# Fitting a nanobody to a Thalassospira SmpA/OmlA domain protein

A surface that mixes hydrophobic and charged side chains poses a double problem: a binder must cover the nonpolar groups without stripping water from charges that then have no partner. The strands and loops of this site, on an SmpA/OmlA domain-containing lipoprotein from Thalassospira, presented such a mixture.

Target sequence: MPPHVKAIIAPLLAILLISCDDGTGYYREKINELVPIGTTEQVTLEEVTGIGWIYTYDPLDNSYLVYDPKQNENTFVRVGIKIYLDDQRKVKNINIRSFANFM

Starting nanobody: QVKLQESGGGLVQPGGSLRLSCASSVPVTSFNFVGWYRQAPGKQRELVAGIYSSGGTDYADSVKGRFTISRDDAKNTVFLQMNSLTTEDTAVYYCNALYLIAGFGLDYWGQGTQVTVSS

Structure prediction before any mutation:
Amino acid sequence: MPPHVKAIIAPLLAILLISCDDGTGYYREKINELVPIGTTEQVTLEEVTGIGWIYTYDPLDNSYLVYDPKQNENTFVRVGIKIYLDDQRKVKNINIRSFANFM
Amino acid sequence: QVKLQESGGGLVQPGGSLRLSCASSVPVTSFNFVGWYRQAPGKQRELVAGIYSSGGTDYADSVKGRFTISRDDAKNTVFLQMNSLTTEDTAVYYCNALYLIAGFGLDYWGQGTQVTVSS
């Protein structure tokens, strides 16, 4: 990428970071703080419900779908969190996805 | 098709009470979460109260102690009892039911019911 194009792109990237991300940044930081890799299933569910989030278990891939219902207030983009467990029922991976919502 | 029908709104004086109902065409126990949201003119929609499938409840700070959410599984209905109403509670109240399934949250909205608190 040419240097003058990089200079133009850099201010745009800074604006995106300043104006808050697509909603995933808050949830990524929060869930990684609450349930680091290796956290047990019981502690994971306690932490999630302790901040008012809801969950459901998916037995097909041994995961929890986690959701903050406060998002239904004003968010054009909704964020879902999927927490995968290993065979010892400890967090092995967390996937965070956004999807469009028009109200 | 899931349908939610709100009722129980109306005009009430400050200090009065109203009871809102959200009737569901499917068992309310099948949802992971049912919430009441409200939107006043010129304001953003806000979550007022919610009830989890477990029966646990949660409330916005502005309504704690005055509002009570409850569920009647036999009637497939969620209620919002609103006491000690003030003009700040004037809004359209919406019922939202949330299903968490494979990869996504699916939610359903009622049409809304108007609550007006005026002397």

All structures and binding changes were computed rather than measured. Residues are numbered sequentially along each chain, not by an antibody scheme, and the CDRs are the nanobody's three variable loops. The starting design, which could not be placed reliably on the target, was the first running best.

## Trial 1: Leu100Val

The predicted effect of Leu100Val on binding was unfavorable. This CDR3 substitution shortened a hydrophobic side chain, but neither version had a dependable pose, so contacts could not explain the loss. Leucine stayed.

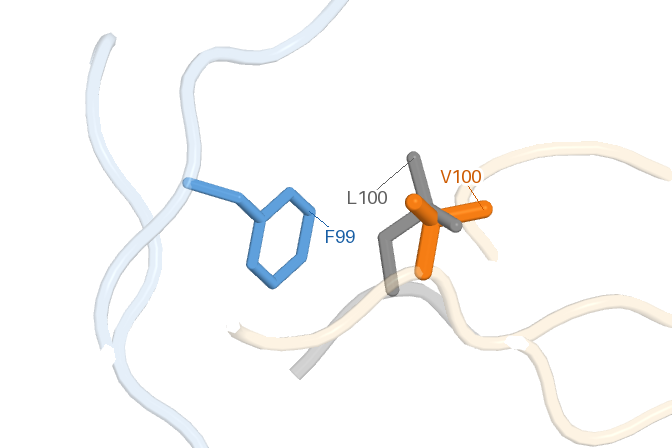
Leu100Val near target Phe99, with the old side chain gray, the new one orange and the target's residues blue. Each close-up shows one of several predicted models, with close polar atoms joined by dashes; some don't hold up in repeat predictions, and the text doesn't count them.

## Trial 2: Asp107Tyr

Asp107Tyr seemed to hurt modelled binding. Exchanging a CDR3 carboxylate for an aromatic ring left the binder's placement uncertain, with no structural explanation available. Aspartate was retained.

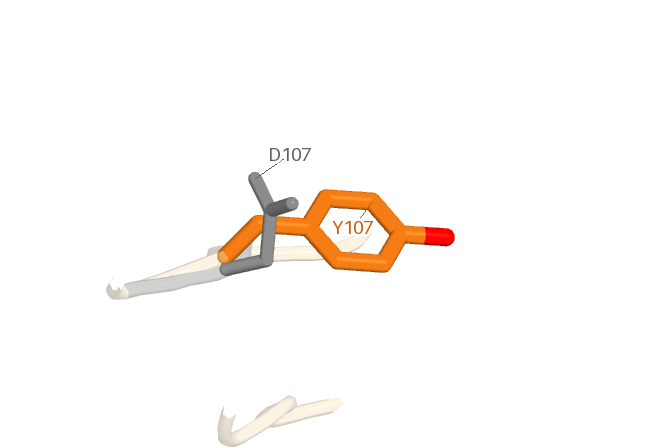
Asp107Tyr, with no target residue close enough to draw.

## Trial 3: Tyr52Thr

With Tyr52Thr in place, the target was predicted to be engaged worse than by the running best. Threonine kept a hydroxyl in CDR2 but gave up the ring. Neither complex was defined well enough to interpret, and the substitution was dropped.

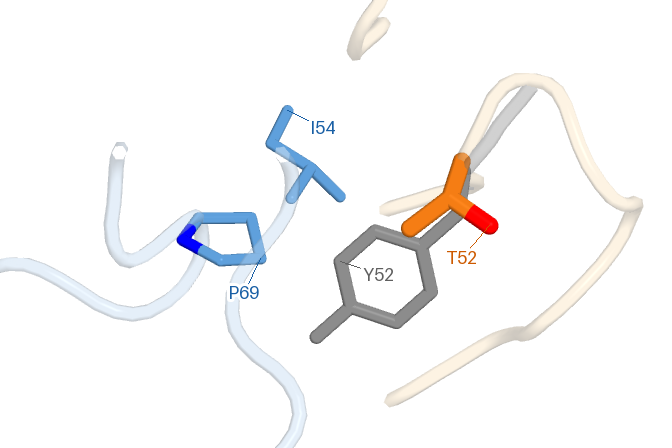
Tyr52Thr with target Ile54 and Pro69.

## Trial 4: Gly105Met

The computed effect of Gly105Met on binding was strongly favorable. A credible pose emerged, with the new CDR3 methionine lying against target Tyr67 and Arg78. Its flexible, nonpolar side chain can mould itself to a ring or to the carbon stem of arginine, and probably supplied an anchor that glycine could not. This variant became the running best.

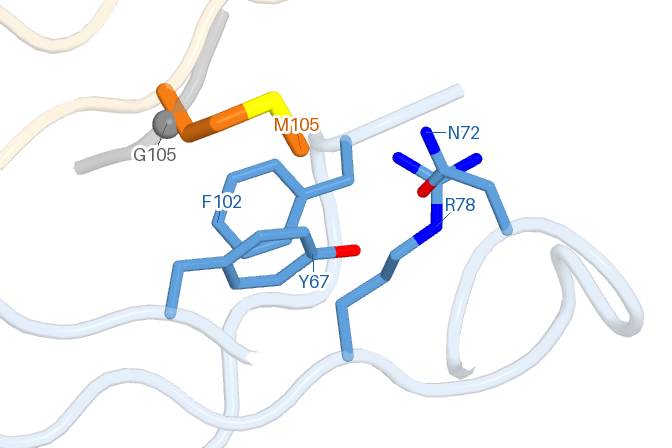
Gly105Met with target Tyr67, Asn72, Arg78 and Phe102.

## Trial 5: Leu100Arg

Leu100Arg appeared to hurt predicted binding severely. Leucine had rested on the target strand at Ile54, Tyr55 and Thr56, whereas the arginine variant had no reliable placement. A long, charged side chain was presumably ill suited to this largely nonpolar patch, and leucine was kept.

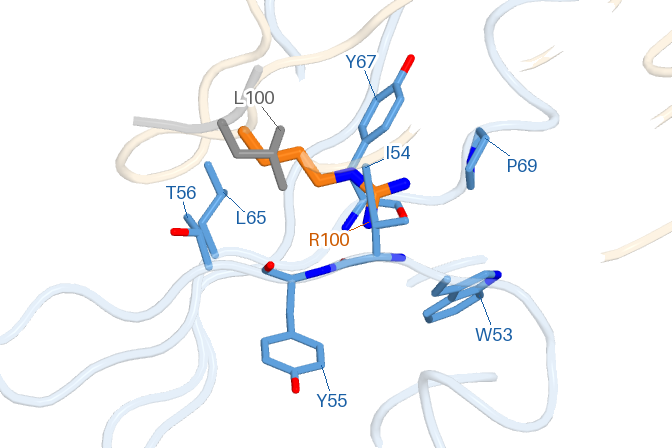
Leu100Arg among target residues including Ile54, Tyr55 and Thr56.

## Trial 6: Tyr52Gly

With Tyr52Gly, modelled engagement was far worse than for the running best. The CDR2 tyrosine had covered target Gly52 and Ile54 and hydrogen-bonded to the backbone of that glycine. Removing the side chain removed the means for both interactions, which may explain why the pose became uncertain. Tyrosine stayed.

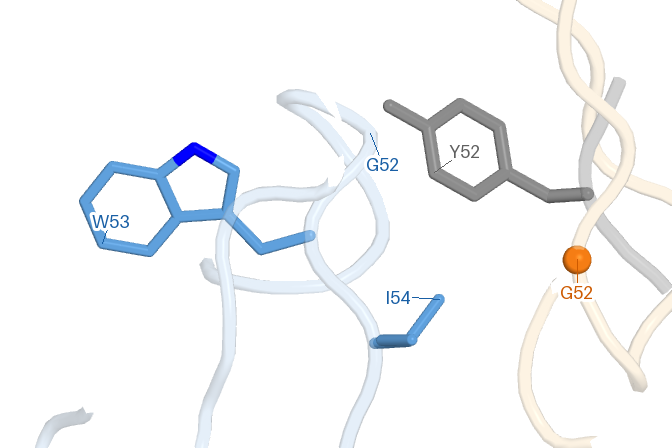
Tyr52Gly with target Gly52, Trp53 and Ile54.

## Trial 7: Leu106Phe

Leu106Phe had a favorable predicted effect on binding. Neither side chain touched the target consistently, so direct contacts did not explain the gain. The ring may have influenced the shape of CDR3 beside binder Met105. Phe106 was carried forward with that methionine.

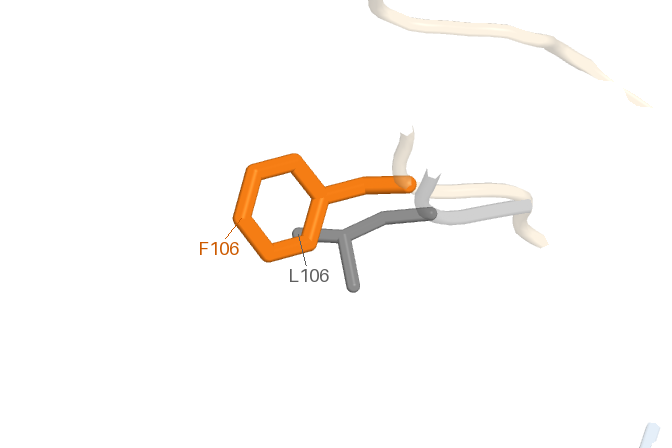
Leu106Phe, with no target residue near enough to show.

## Trial 8: Gly103Leu

Gly103Leu seemed to do great harm to computed binding. The CDR3 glycine had only grazed target Asp58, Leu65 and Lys82. Leucine pressed against Lys82, while binder Arg45 and Met105 picked up contacts with target Glu73 and Arg78, respectively. These additions brought no net benefit, perhaps because leucine crowded charged groups without offering them a polar partner. It was discarded.

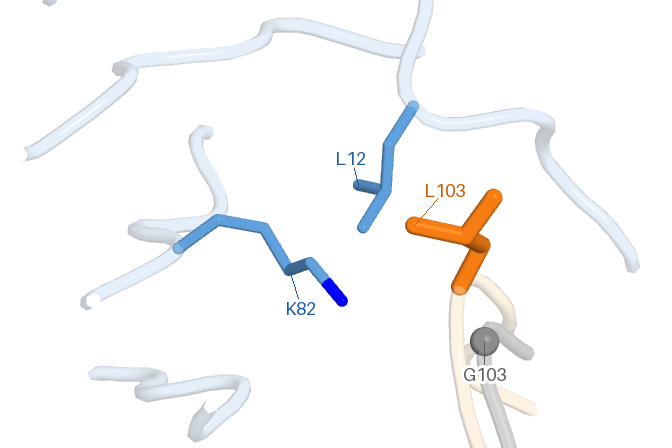
Gly103Leu with target Leu12 and Lys82.

## Trial 9: Leu100Trp

With Leu100Trp in place, the nanobody was expected to engage the target far less well than the running best. Leucine had lain along target Ile54, Tyr55 and Thr56, with a backbone hydrogen bond to Thr56. The variant lost its defined pose, suggesting that the bulky indole did not fit against the strand. Leucine remained.

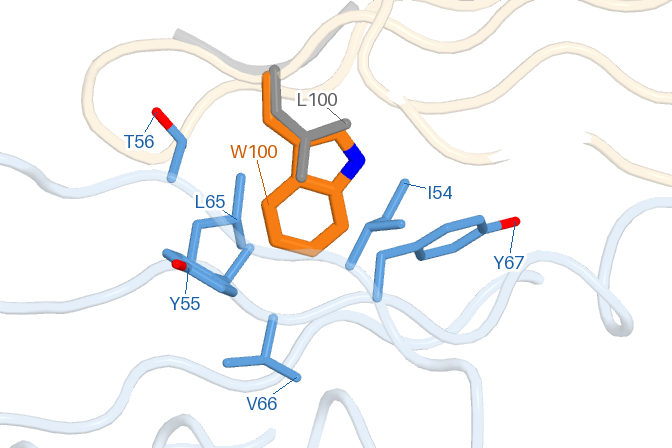
Leu100Trp with target Ile54, Tyr55, Thr56, Leu65, Val66 and Tyr67.

## Trial 10: Tyr52Trp

The modelled effect of Tyr52Trp on binding was strongly unfavorable. Tyrosine's contacts with target Gly52 and Ile54 gave way to an uncertain placement. Tryptophan is also aromatic and can donate a hydrogen bond, but its larger ring and differently placed donor probably could not reproduce the fit. It was not kept.

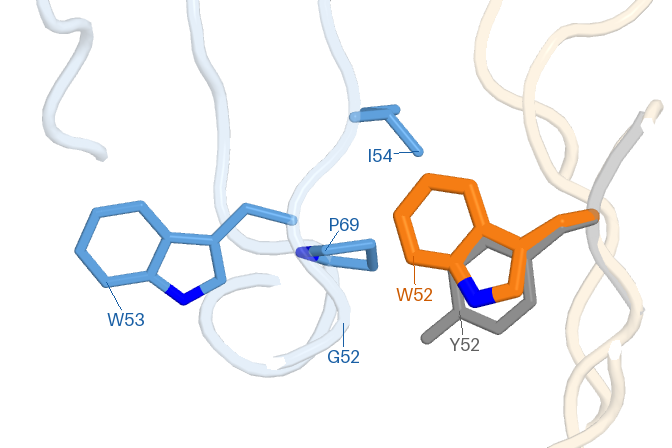
Tyr52Trp with target Gly52, Trp53, Ile54 and Pro69.

## Trial 11: Phe33Gly

Phe33Gly appeared to weaken predicted binding greatly. The CDR1 phenylalanine had covered target Ile54 and Pro69, and without it no trustworthy pose remained. Deleting the ring likely left a gap over these two nonpolar residues. Phenylalanine was retained.

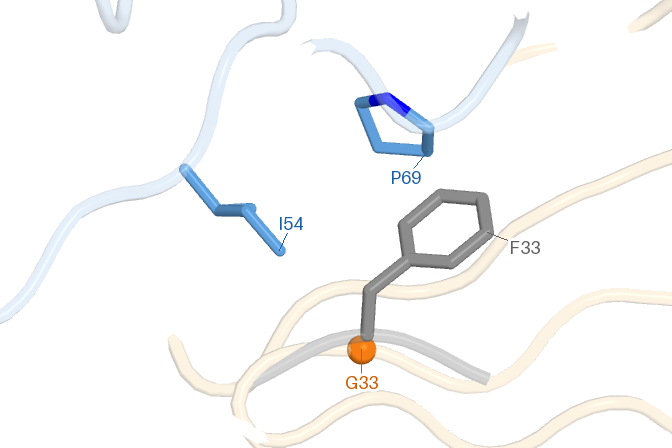
Phe33Gly with target Ile54 and Pro69.

## Trial 12: Leu100Ile

With Leu100Ile, computed engagement fell far below that of the running best. Leucine's packing along the strand and its backbone hydrogen bond to target Thr56 were replaced by an ill-defined complex, so leucine stayed. Isoleucine has the same size but, like valine, branches next to the backbone. Together with the arginine and tryptophan results, this suggested that the position selected for shape as well as hydrophobicity.

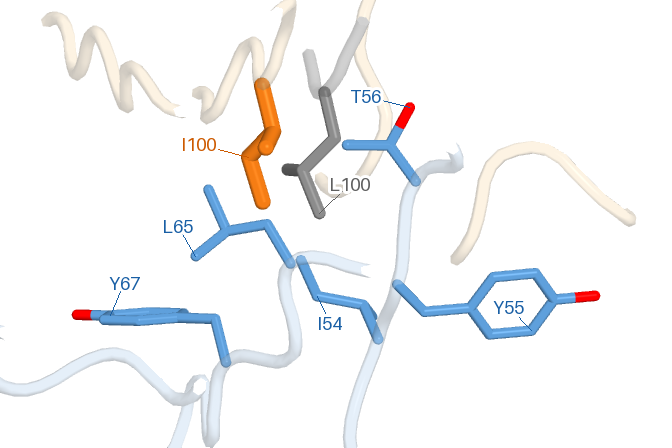
Leu100Ile with target Ile54, Tyr55, Thr56, Leu65 and Tyr67.

## Trial 13: Gly103Asp

The predicted effect of Gly103Asp on binding was favorable. Where glycine had made only glancing contact, aspartate formed a salt bridge with target Lys82 and a backbone hydrogen bond to target Arg97. Binder Arg45 also came against target Glu73. Pairing with the lysine, which leucine could not do, apparently outweighed repulsion from nearby target Asp58 and Asp61. Asp103 joined the running best.

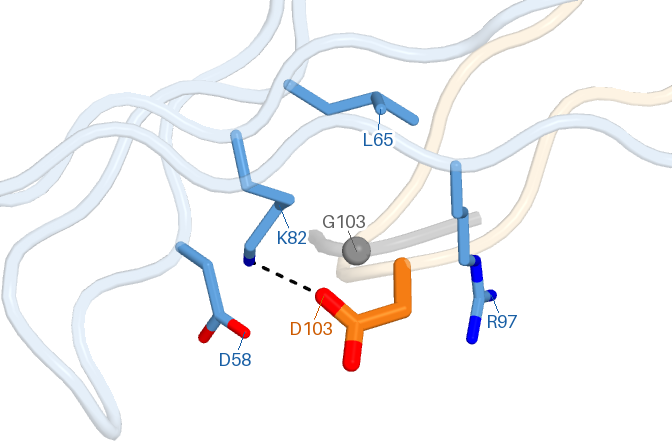
Gly103Asp with target Asp58, Leu65, Lys82 and Arg97.

## Trial 14: Leu98Tyr

Leu98Tyr seemed to hurt modelled binding badly. This CDR3 leucine had nestled among target Ile54, Tyr67 and Pro69, but the tyrosine variant could not be placed with confidence. A longer, rigid side chain with a polar tip may have overfilled that hydrophobic space. The substitution was rejected.

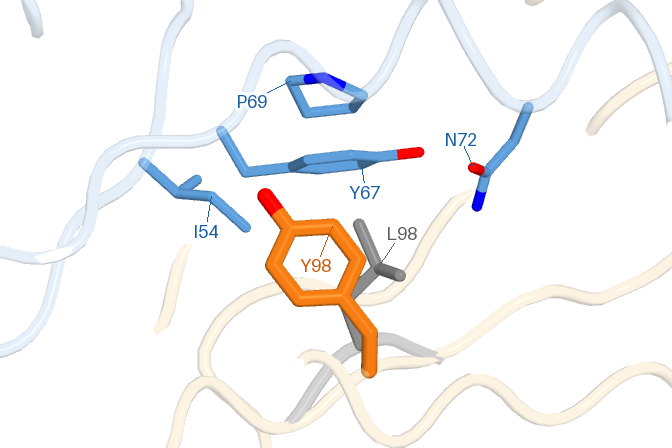
Leu98Tyr with target Ile54, Tyr67, Pro69 and Asn72.

## Trial 15: Met105Asn

With Met105Asn in place, the target was predicted to be engaged far worse than by the running best. Methionine had leaned on target Tyr67. Asparagine, like the original glycine, gave no dependable pose, supporting the inference that this position needed nonpolar reach. Methionine stayed.

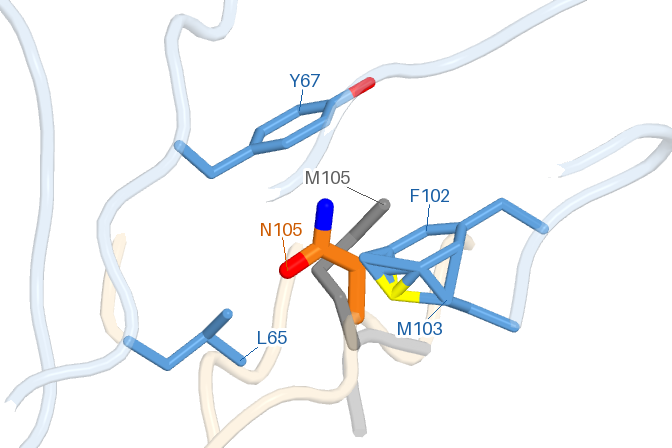
Met105Asn with target Leu65, Tyr67, Phe102 and Met103.

## Trial 16: Phe106Tyr

The computed effect of Phe106Tyr on binding was essentially null. Phenylalanine had only brushed target Met103 and tyrosine made no lasting contact, although binder Ala102 settled against target Asp58. The added hydroxyl probably mattered little at the margin of the interface, and Phe106 was retained.

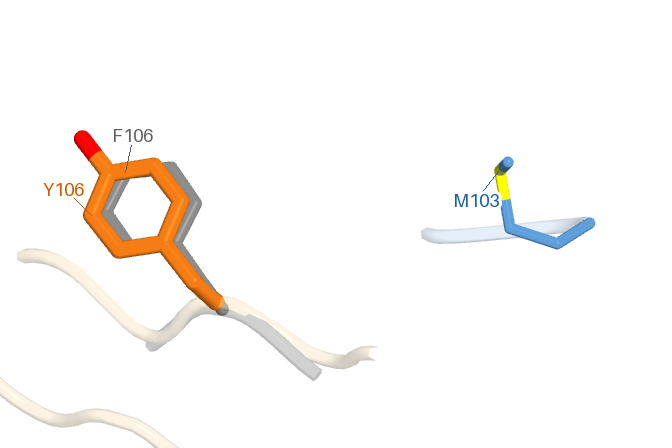
Phe106Tyr with target Met103.

## Trial 17: Ala102Arg

Ala102Arg seemed to do almost nothing to predicted binding. The CDR3 alanine had skimmed target Thr56, Asp58, Leu65 and Lys82. Arginine lay against that aspartate without forming a salt bridge. Binder Asp103 gained a salt bridge to target Arg97, while binder Arg45 lost its contact with target Glu73. These changes may have offset one another, and alanine stayed.

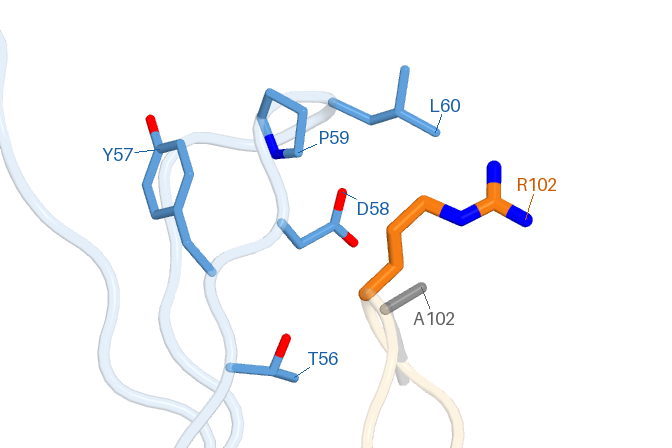
Ala102Arg with target Thr56, Tyr57, Asp58, Pro59 and Leu60.

## Trial 18: Asn96Lys

With Asn96Lys, modelled engagement was better than for the running best. At the base of CDR3, a hydrogen bond to target Asn72 was exchanged for a salt bridge with target Glu73. The longer, positive side chain plausibly gained more from this pairing than it lost by approaching target Arg78.

The framework contacts shifted as well. Binder Gln44 met target Asn74, binder Arg45 made a backbone hydrogen bond to the same residue, and binder Leu47 met target Lys70. Meanwhile, binder Arg45 left target Glu73, and binder Tyr37 lost its contact with target Asn72 and its hydrogen bond to the backbone of target Pro69. The gain may have reflected this whole rearrangement. Lys96 was kept.

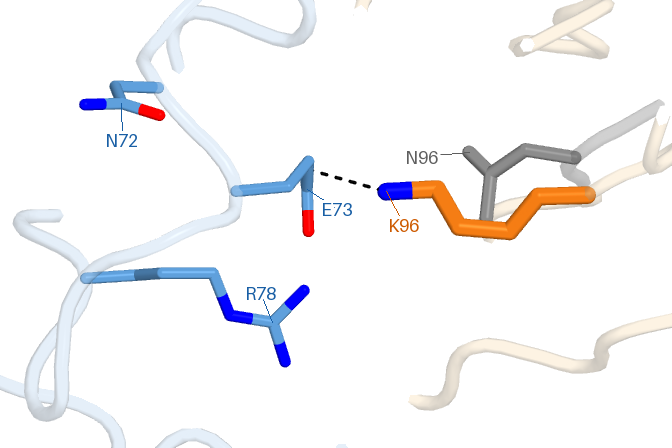
Asn96Lys with target Asn72, Glu73 and Arg78.

## Asn96Lys/Gly103Asp/Gly105Met/Leu106Phe

The best design overall carried Asn96Lys/Gly103Asp/Gly105Met/Leu106Phe, all in CDR3. It had a confidently modelled interface and was predicted to bind far better than the starting nanobody.

Final sequence: QVKLQESGGGLVQPGGSLRLSCASSVPVTSFNFVGWYRQAPGKQRELVAGIYSSGGTDYADSVKGRFTISRDDAKNTVFLQMNSLTTEDTAVYYCKALYLIADFMFDYWGQGTQVTVSS

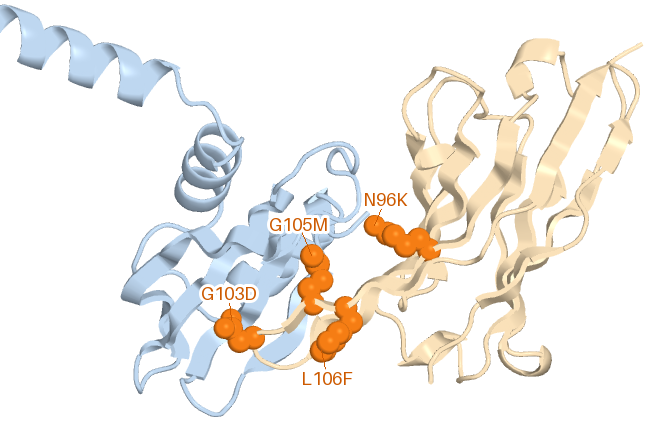
The final complex, with the target pale blue, the binder pale orange and the side chains that differ from the start as orange spheres.

## What this target wants from a binder

The predictions favored a closely fitted nonpolar core over target Ile54, Tyr67 and Pro69. The binder supplied it with aromatic rings at Phe33 and Tyr52, leucines at 98 and 100, and the flexible Met105, which gave the largest gain and finally lay against target Tyr67 and Phe99. Binder Tyr52 and Asn32 added hydrogen bonds to the target backbone.

Around that core, the predictions favored complementary charges: an acid at binder position 103 for target Lys82 and Arg97, and a base at 96 for target Glu73. Binder Asp107 also paired with target Arg78, and binder Asp58, which was never varied, with target Lys70. Position 106 did better with an aromatic ring for reasons the contacts left open, while 102 tolerated either alanine or arginine.

The changes to avoid, according to the predictions, were removing the ring at binder position 33 or 52, enlarging 52, 98 or 100, putting a short polar residue at 105, and placing leucine among the charges facing 103. At position 100, charge and branching next to the backbone were also disfavored, and even an isomer of leucine was a poor replacement.